A mostly helical surface that mixes greasy side chains with charges of both signs poses an awkward problem: a binder must match its shape while making up for the water it strips from polar groups. The surface here belongs to a tetratricopeptide repeat protein from Burkholderia, possibly a single domain of it, and the binder is a nanobody. All structures and changes in binding are computed, not measured.

Target sequence: MPARPGVSIRQDRRENHSNQALKLDPANRLALEATGIAAIRSNRPDAAVGIFEGMNRAYPDDAHVIANLAVAYRRTGRIDDAMQLYRRVKTLDPPLAQRLYDEELKGVATP

Starting nanobody: QVQLQESGGGLVQAGGSLRLSCAASGNPASLALLGWYRQAPGKEREFVAAIVFIGKTLYADSVKGRFTISRDNAKNTVYLQMNSLKPEDTAVYYCASQLGEYWGQGTQVTVSS

Numbering runs sequentially along each chain, with no antibody scheme. Each variant is built on, and compared with, the best so far, called the working design.

## L99->W

The binder's L99, in the CDR3 loop, has no assignable contacts because the starting design has no reliable placement on the target. Is L99->W predicted to be deleterious to binding? Yes, and leucine stays. The variant cannot be placed either, so contacts offer no explanation.

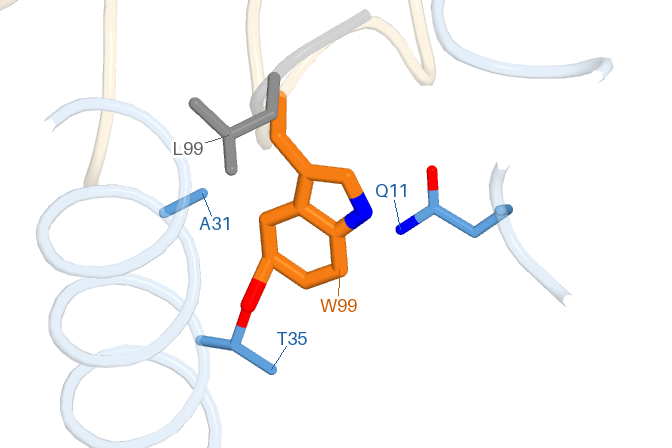
L99->W near target Q11, A31 and T35, with the old binder laid onto the new pose, the old side chain gray, the new one orange and target residues blue. Here and below, any dashes link polar atoms that lie close in one sampled model; some don't hold up in repeat predictions, and the text doesn't count them.

## L58->F

The binder's L58, in CDR2, likewise has no known partners. With L58->F, is modelled binding tightened or loosened? Tightened, by the look of it, and the edit is kept. A credible pose emerges, with F58 against target N28, A31 and L32. The broad, flat ring probably covers this stretch of helix better than leucine can.

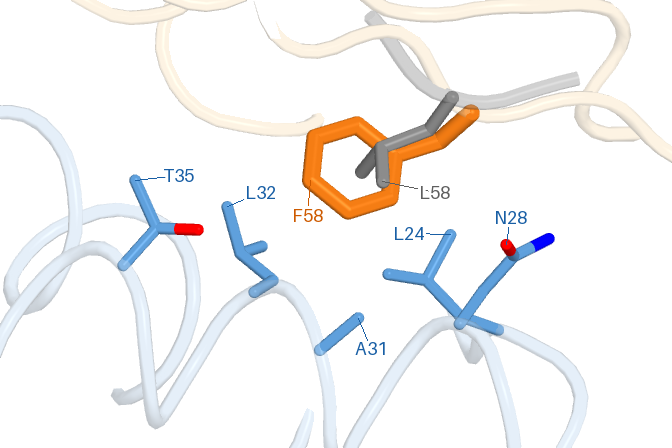
L58->F with target L24, N28, A31, L32 and T35.

## F58->Y

Is predicted binding lower or higher after F58->Y adds a hydroxyl to the ring lying on target N28, A31 and L32? Much lower, so phenylalanine remains. The pose becomes uncertain, perhaps because the extra polar group is hard to accommodate.

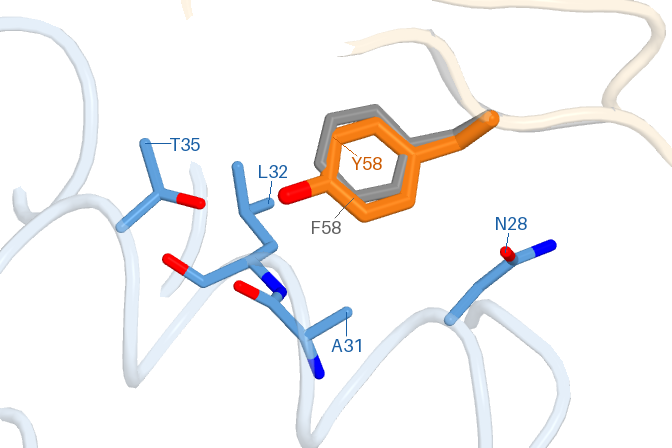
F58->Y laid onto the earlier pose, beside target N28, A31, L32 and T35.

## E101->R

In CDR3, E101 forms salt bridges with target R10 and R57 and rests against R57. Is E101->R deleterious to computed binding? No; it is advantageous, and joins the working design. R101 still lies against R57 but pairs with target E53. Arginine's length may let it reach that acid while packing alongside the other arginine.

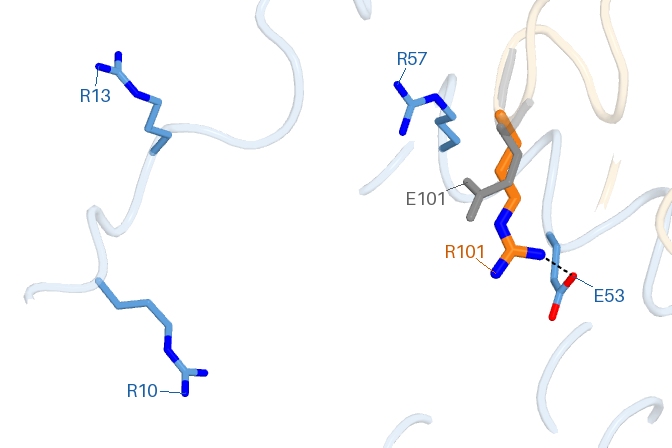
E101->R among target R10, R13, E53 and R57.

## R101->N

With R101->N replacing the side chain that meets target E53 and R57, is predicted binding tightened or loosened? Greatly loosened, it appears, and arginine stays. No dependable pose remains. Short, neutral asparagine cannot form the salt bridge and probably lacks the reach to pack.

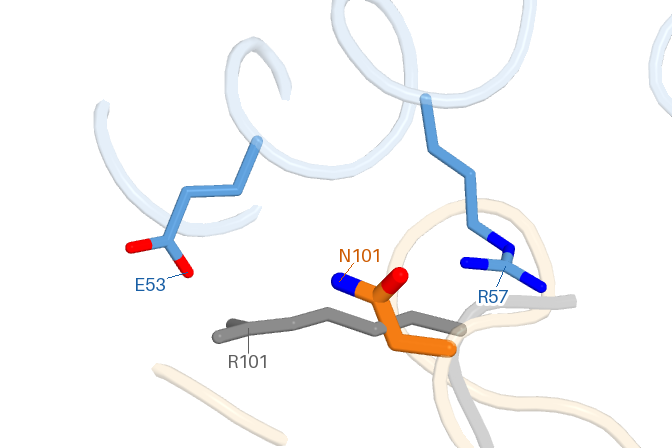
R101->N overlaid on the earlier pose, with target E53 and R57.

## A29->S/A32->F/L33->N

In CDR1, A29 touches target V49, A32 touches target A47, and L33 touches target L32. Is modelled binding lower or higher after A29->S/A32->F/L33->N? Far lower, and the set is dropped.

The nanobody docks differently: S29 grazes target R44, F32 meets A39, R44 and A47, and N33 lies against T35 and hydrogen-bonds to it. Added bulk or lost hydrophobicity could be responsible, but no single edit can be blamed.

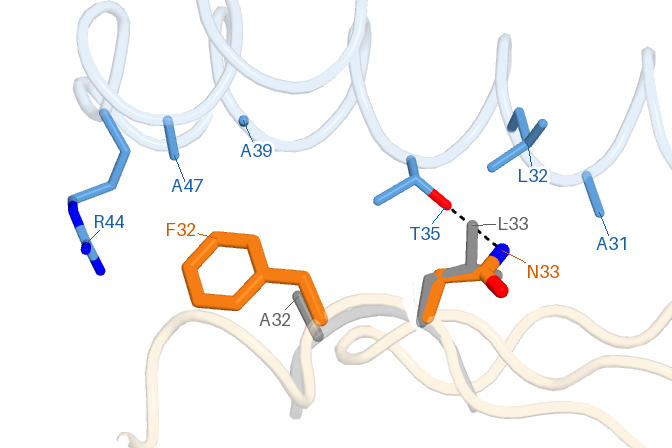
A32->F/L33->N, with the old binder laid onto the new pose, near target L32, T35, A39, R44 and A47.

## L99->N

The binder's L99 now nestles among target L24, L32, G54 and M55. Is L99->N expected to harm binding? Yes, severely, so it is discarded. The variant finds no convincing placement, plausibly because an amide gives up water and gets little back from nonpolar neighbours.

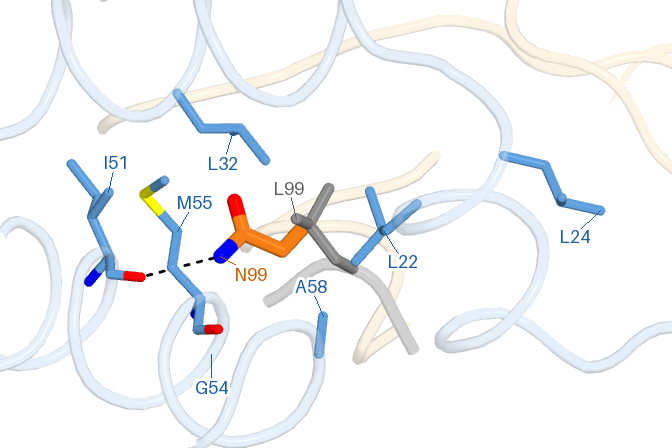
L99->N amid target residues including L24, L32, G54 and M55.

## Y59->F

The binder's Y59 makes a backbone hydrogen bond with target N28. Does Y59->F tighten or loosen predicted binding? Seemingly neither, and the working design is unchanged. The bond persists, which suggests that the tyrosine hydroxyl contributes little.

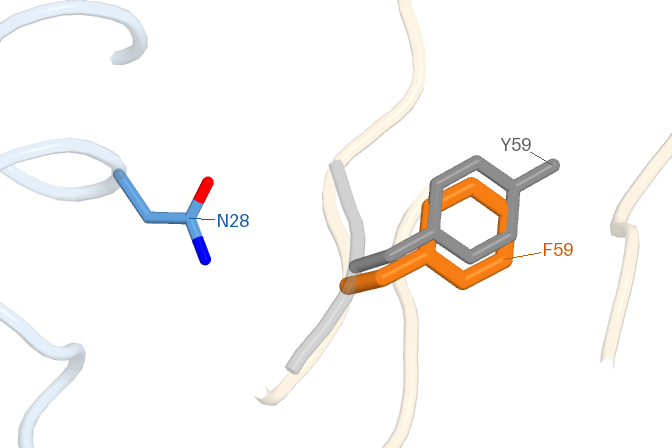
Y59->F beside target N28.

## P28->T/V52->T/Y59->P

The binder's P28 has no consistent partner, its V52 touches target T35 and I51, and its Y59 has the backbone bond to target N28. Is computed binding lower or higher after P28->T/V52->T/Y59->P? Higher, and all three edits are carried forward.

T28 now meets target D46 and A47, T52 keeps only T35, and P59 preserves the backbone bond. Elsewhere, binder F53 gains target A39, A47 and I51, while binder Y37 loses its hydrogen bond to the target's L22 backbone and L99 leaves target L32 and M55. The new packing may outweigh those losses, though the credit belongs to the set.

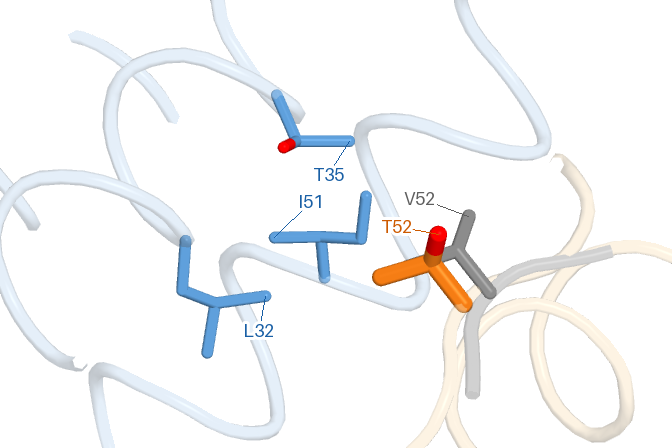
V52->T with target L32, T35 and I51.

## L33->Y

The binder's L33 sits against target L32 and I51. Is L33->Y deleterious to modelled binding? Yes, strongly, and leucine is retained. The variant has no trustworthy pose; a long, rigid ring with a polar tip probably fits poorly against these aliphatic side chains.

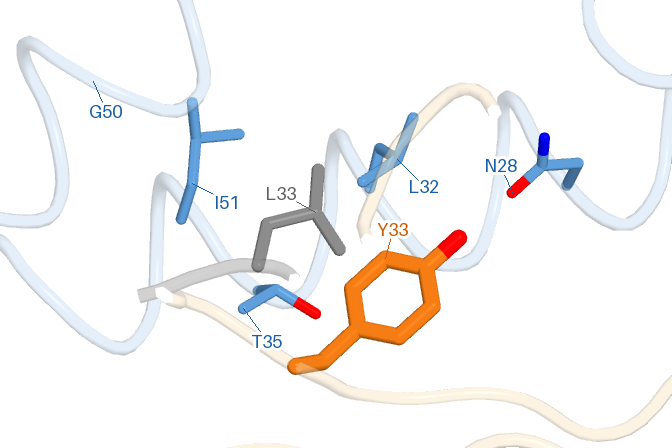
L33->Y with target N28, L32, T35, G50 and I51.

## L99->N in a new setting

In the current working design, L99 touches only target G54. With L99->N, is predicted binding tightened or loosened here? Sharply loosened, by the look of it, so L99 stays. The pose is again unresolved, suggesting that leucine matters more than its sparse contacts imply.

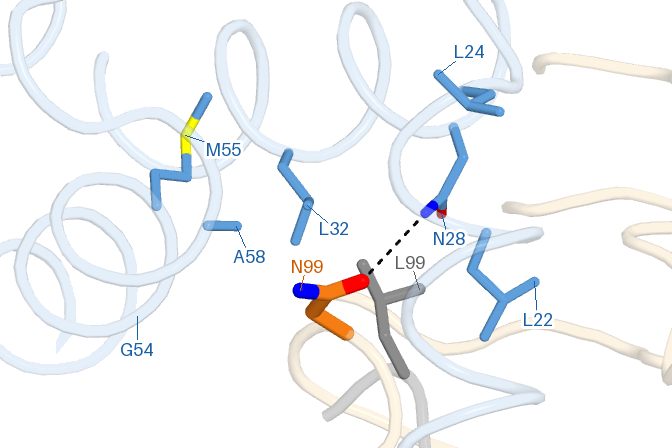
L99->N near target G54, with L24, L32, M55 and A58 also drawn.

## R101->E

R101 pairs with target E53 and leans on R57. Is computed binding lower or higher after R101->E restores the original residue? Far lower, and arginine is kept. Glutamate supported a pose earlier but yields no clear one here, perhaps because this arrangement puts it too near the negative E53.

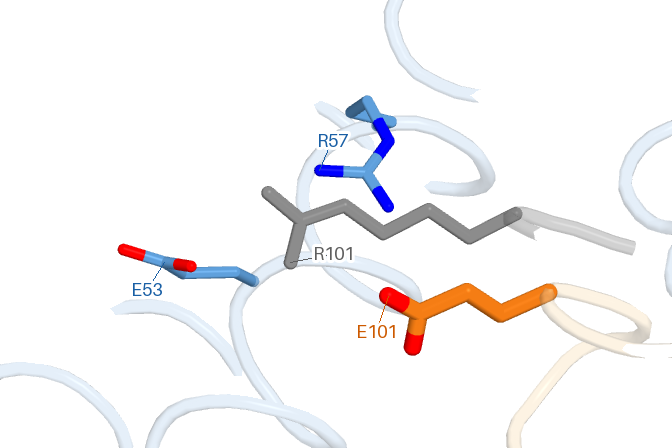
R101->E beside target E53 and R57.

## G100->S

The binder's G100 makes a backbone hydrogen bond with target R57. Is G100->S predicted to be deleterious? Yes, markedly, so glycine remains. The nanobody can no longer be placed with confidence. Even a small side chain may crowd the target or disfavour the loop's backbone shape.

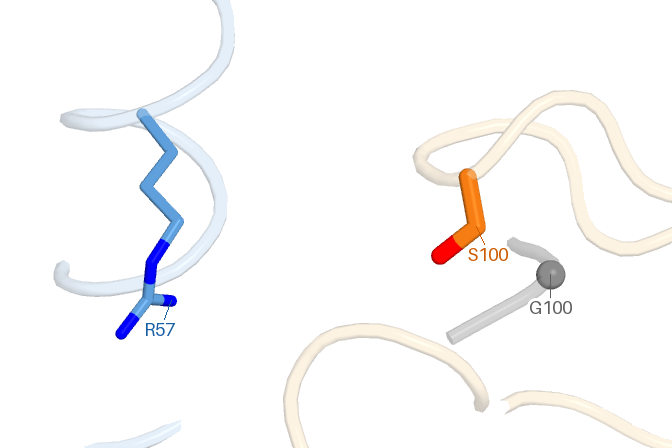
G100->S next to target R57.

## I54->T/F58->Y/P59->Y

In CDR2, I54 touches target T35, F58 covers target N28, A31 and L32, and P59 has the backbone bond to N28. With I54->T/F58->Y/P59->Y, is modelled binding tightened or loosened? Much loosened, it seems, and none is adopted.

The pose shifts, leaving T54 just brushing target R44 and bringing binder W103 onto target L22. Y58 keeps the ring's contacts and adds a hydrogen bond to T35, while Y59 retains the backbone bond. F58->Y was harmful alone, so it may contribute.

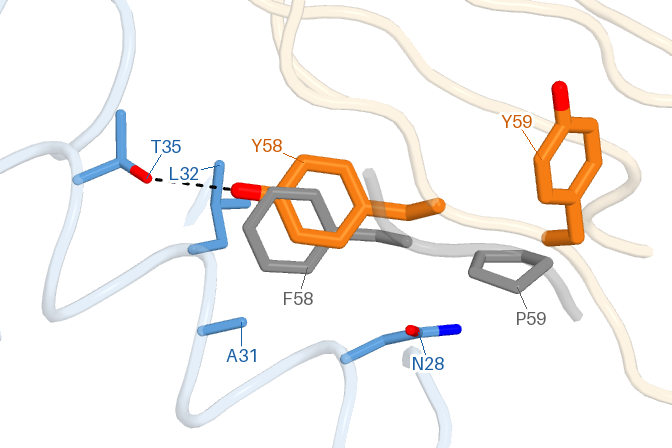
F58->Y/P59->Y with target N28, A31, L32 and T35.

## F58->Y/Q98->H/R101->Y

The binder's Q98 lies on target G50 and hydrogen-bonds to its backbone and to E53. F58 covers target N28, A31 and L32, and R101 engages E53 and R57. Is predicted binding lower or higher after F58->Y/Q98->H/R101->Y? Far lower, and the working design stands. No reliable pose survives. Both partners of E53 change at once, a plausible cost that cannot be separated from that of F58->Y.

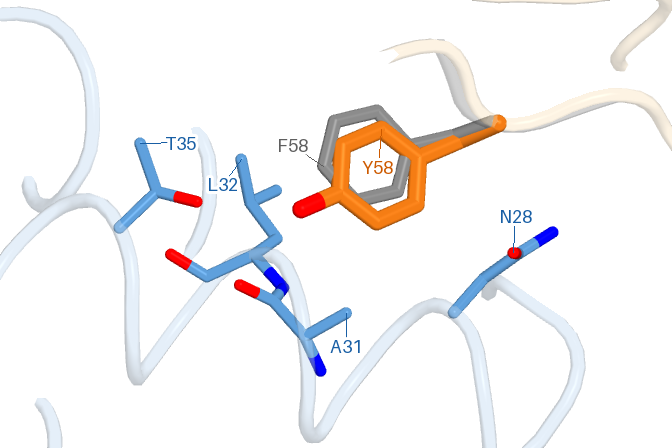
F58->Y superimposed on the earlier pose, with target N28, A31, L32 and T35.

## T28->W

The binder's T28 rests on target D46 and A47. Is T28->W deleterious to computed binding? Yes, very, so threonine stays. The placement becomes doubtful, probably because the bulky indole needs more room than this spot offers.

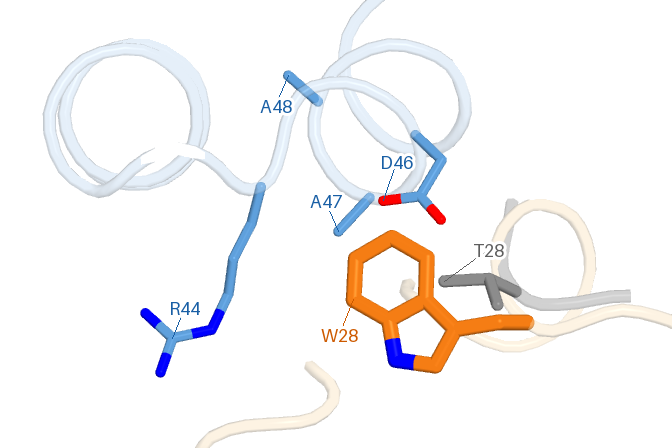
T28->W laid onto the earlier pose, near target R44, D46, A47 and A48.

## F58->Y on its own

F58 still lies across target N28, A31 and L32. With F58->Y alone in this working design, is predicted binding tightened or loosened? Greatly loosened, apparently, and F58 is retained. Y58 keeps those partners and hydrogen-bonds to target T35, but the pose shifts. Satisfying the hydroxyl may cost more across the interface than the new bond returns.

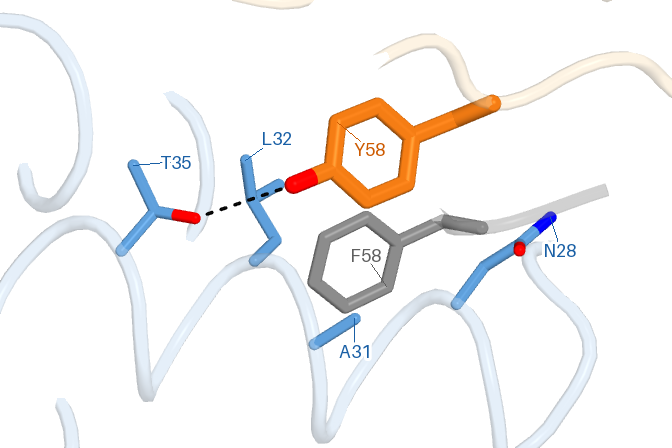
F58->Y against target N28, A31, L32 and T35.

## G100->Y

Is modelled binding lower or higher after G100->Y replaces the glycine that has a backbone bond to target R57? Much lower, so the edit is dropped. As with serine, no clear pose emerges, which hints that the trouble lies in having a side chain at all.

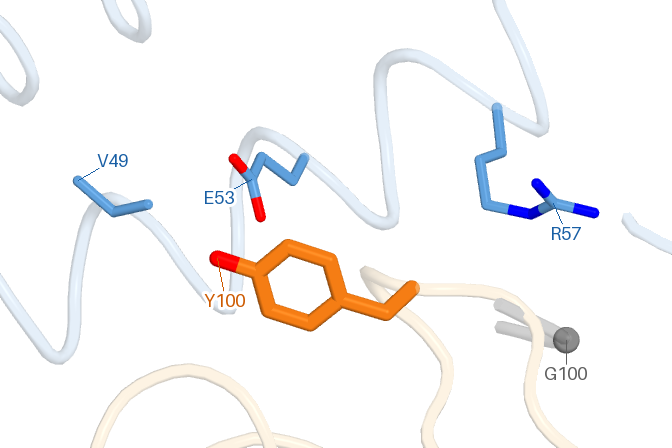
G100->Y overlaid on the earlier pose, with target V49, E53 and R57.

## L99->A

Is L99->A, which trims the side chain resting on target G54, expected to be deleterious to binding? Yes, heavily, and leucine stays. The nanobody adopts another pose, with A99 against target N28 and L32. Since tryptophan and asparagine also fare worse, this position seems to need both leucine's size and its nonpolar character.

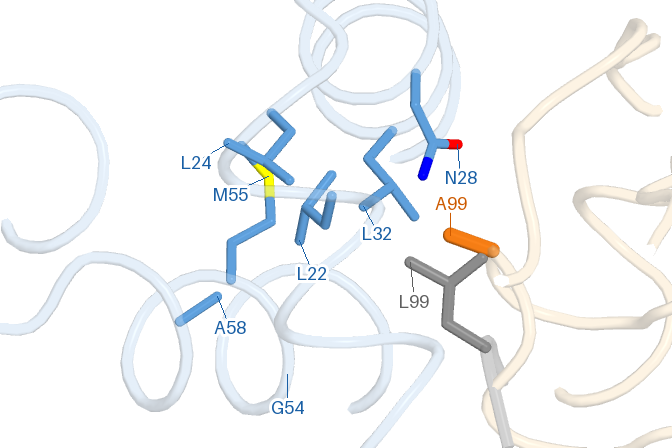
L99->A among target residues including L24, N28, L32 and G54.

## What this target wants

The best design carries P28->T/V52->T/L58->F/Y59->P/E101->R. Its predicted binding is far better than the starting nanobody's, although confidence in the modelled interface is only moderate.

Its sequence: QVQLQESGGGLVQAGGSLRLSCAASGNTASLALLGWYRQAPGKEREFVAAITFIGKTFPADSVKGRFTISRDNAKNTVYLQMNSLKPEDTAVYYCASQLGRYWGQGTQVTVSS

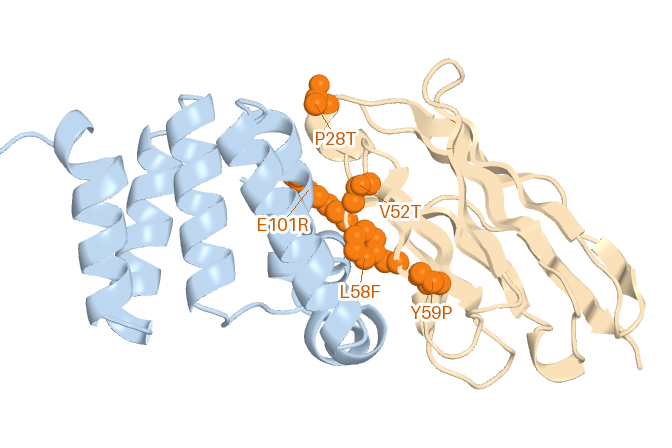
The whole final complex, with the target pale blue, the binder pale orange and side chains that differ from the start as orange spheres.

The predictions favor closely fitted nonpolar side chains over the target's helices: phenylalanine at binder position 58 against target N28, A31 and L32, leucine at 33 against target L32 and I51, and leucine at 99 over target G54. At the charged patch they favor arginine at 101, pairing with target E53 and lying along R57, next to glycine at 100.

Threonines at binder positions 28 and 52 and proline at 59 are favored as a group, and the backbone bond at 59 survives with every side chain tried. Binder F53 packs against target A39, R44, A47 and I51, and Q98 hydrogen-bonds to target G50 and E53, though neither is tested alone. The framework also takes part, with Y37, F47 and D61 meeting target L22, L24 and D25, the last pair bringing like charges close.

The predictions argue against a hydroxyl on the ring at 58, large aromatics at 28, 33 or 99, a small or polar residue at 99, a side chain at 100, and a short neutral or acidic residue at 101. They also counsel against trusting an added hydrogen bond when the binder's pose moves along with it.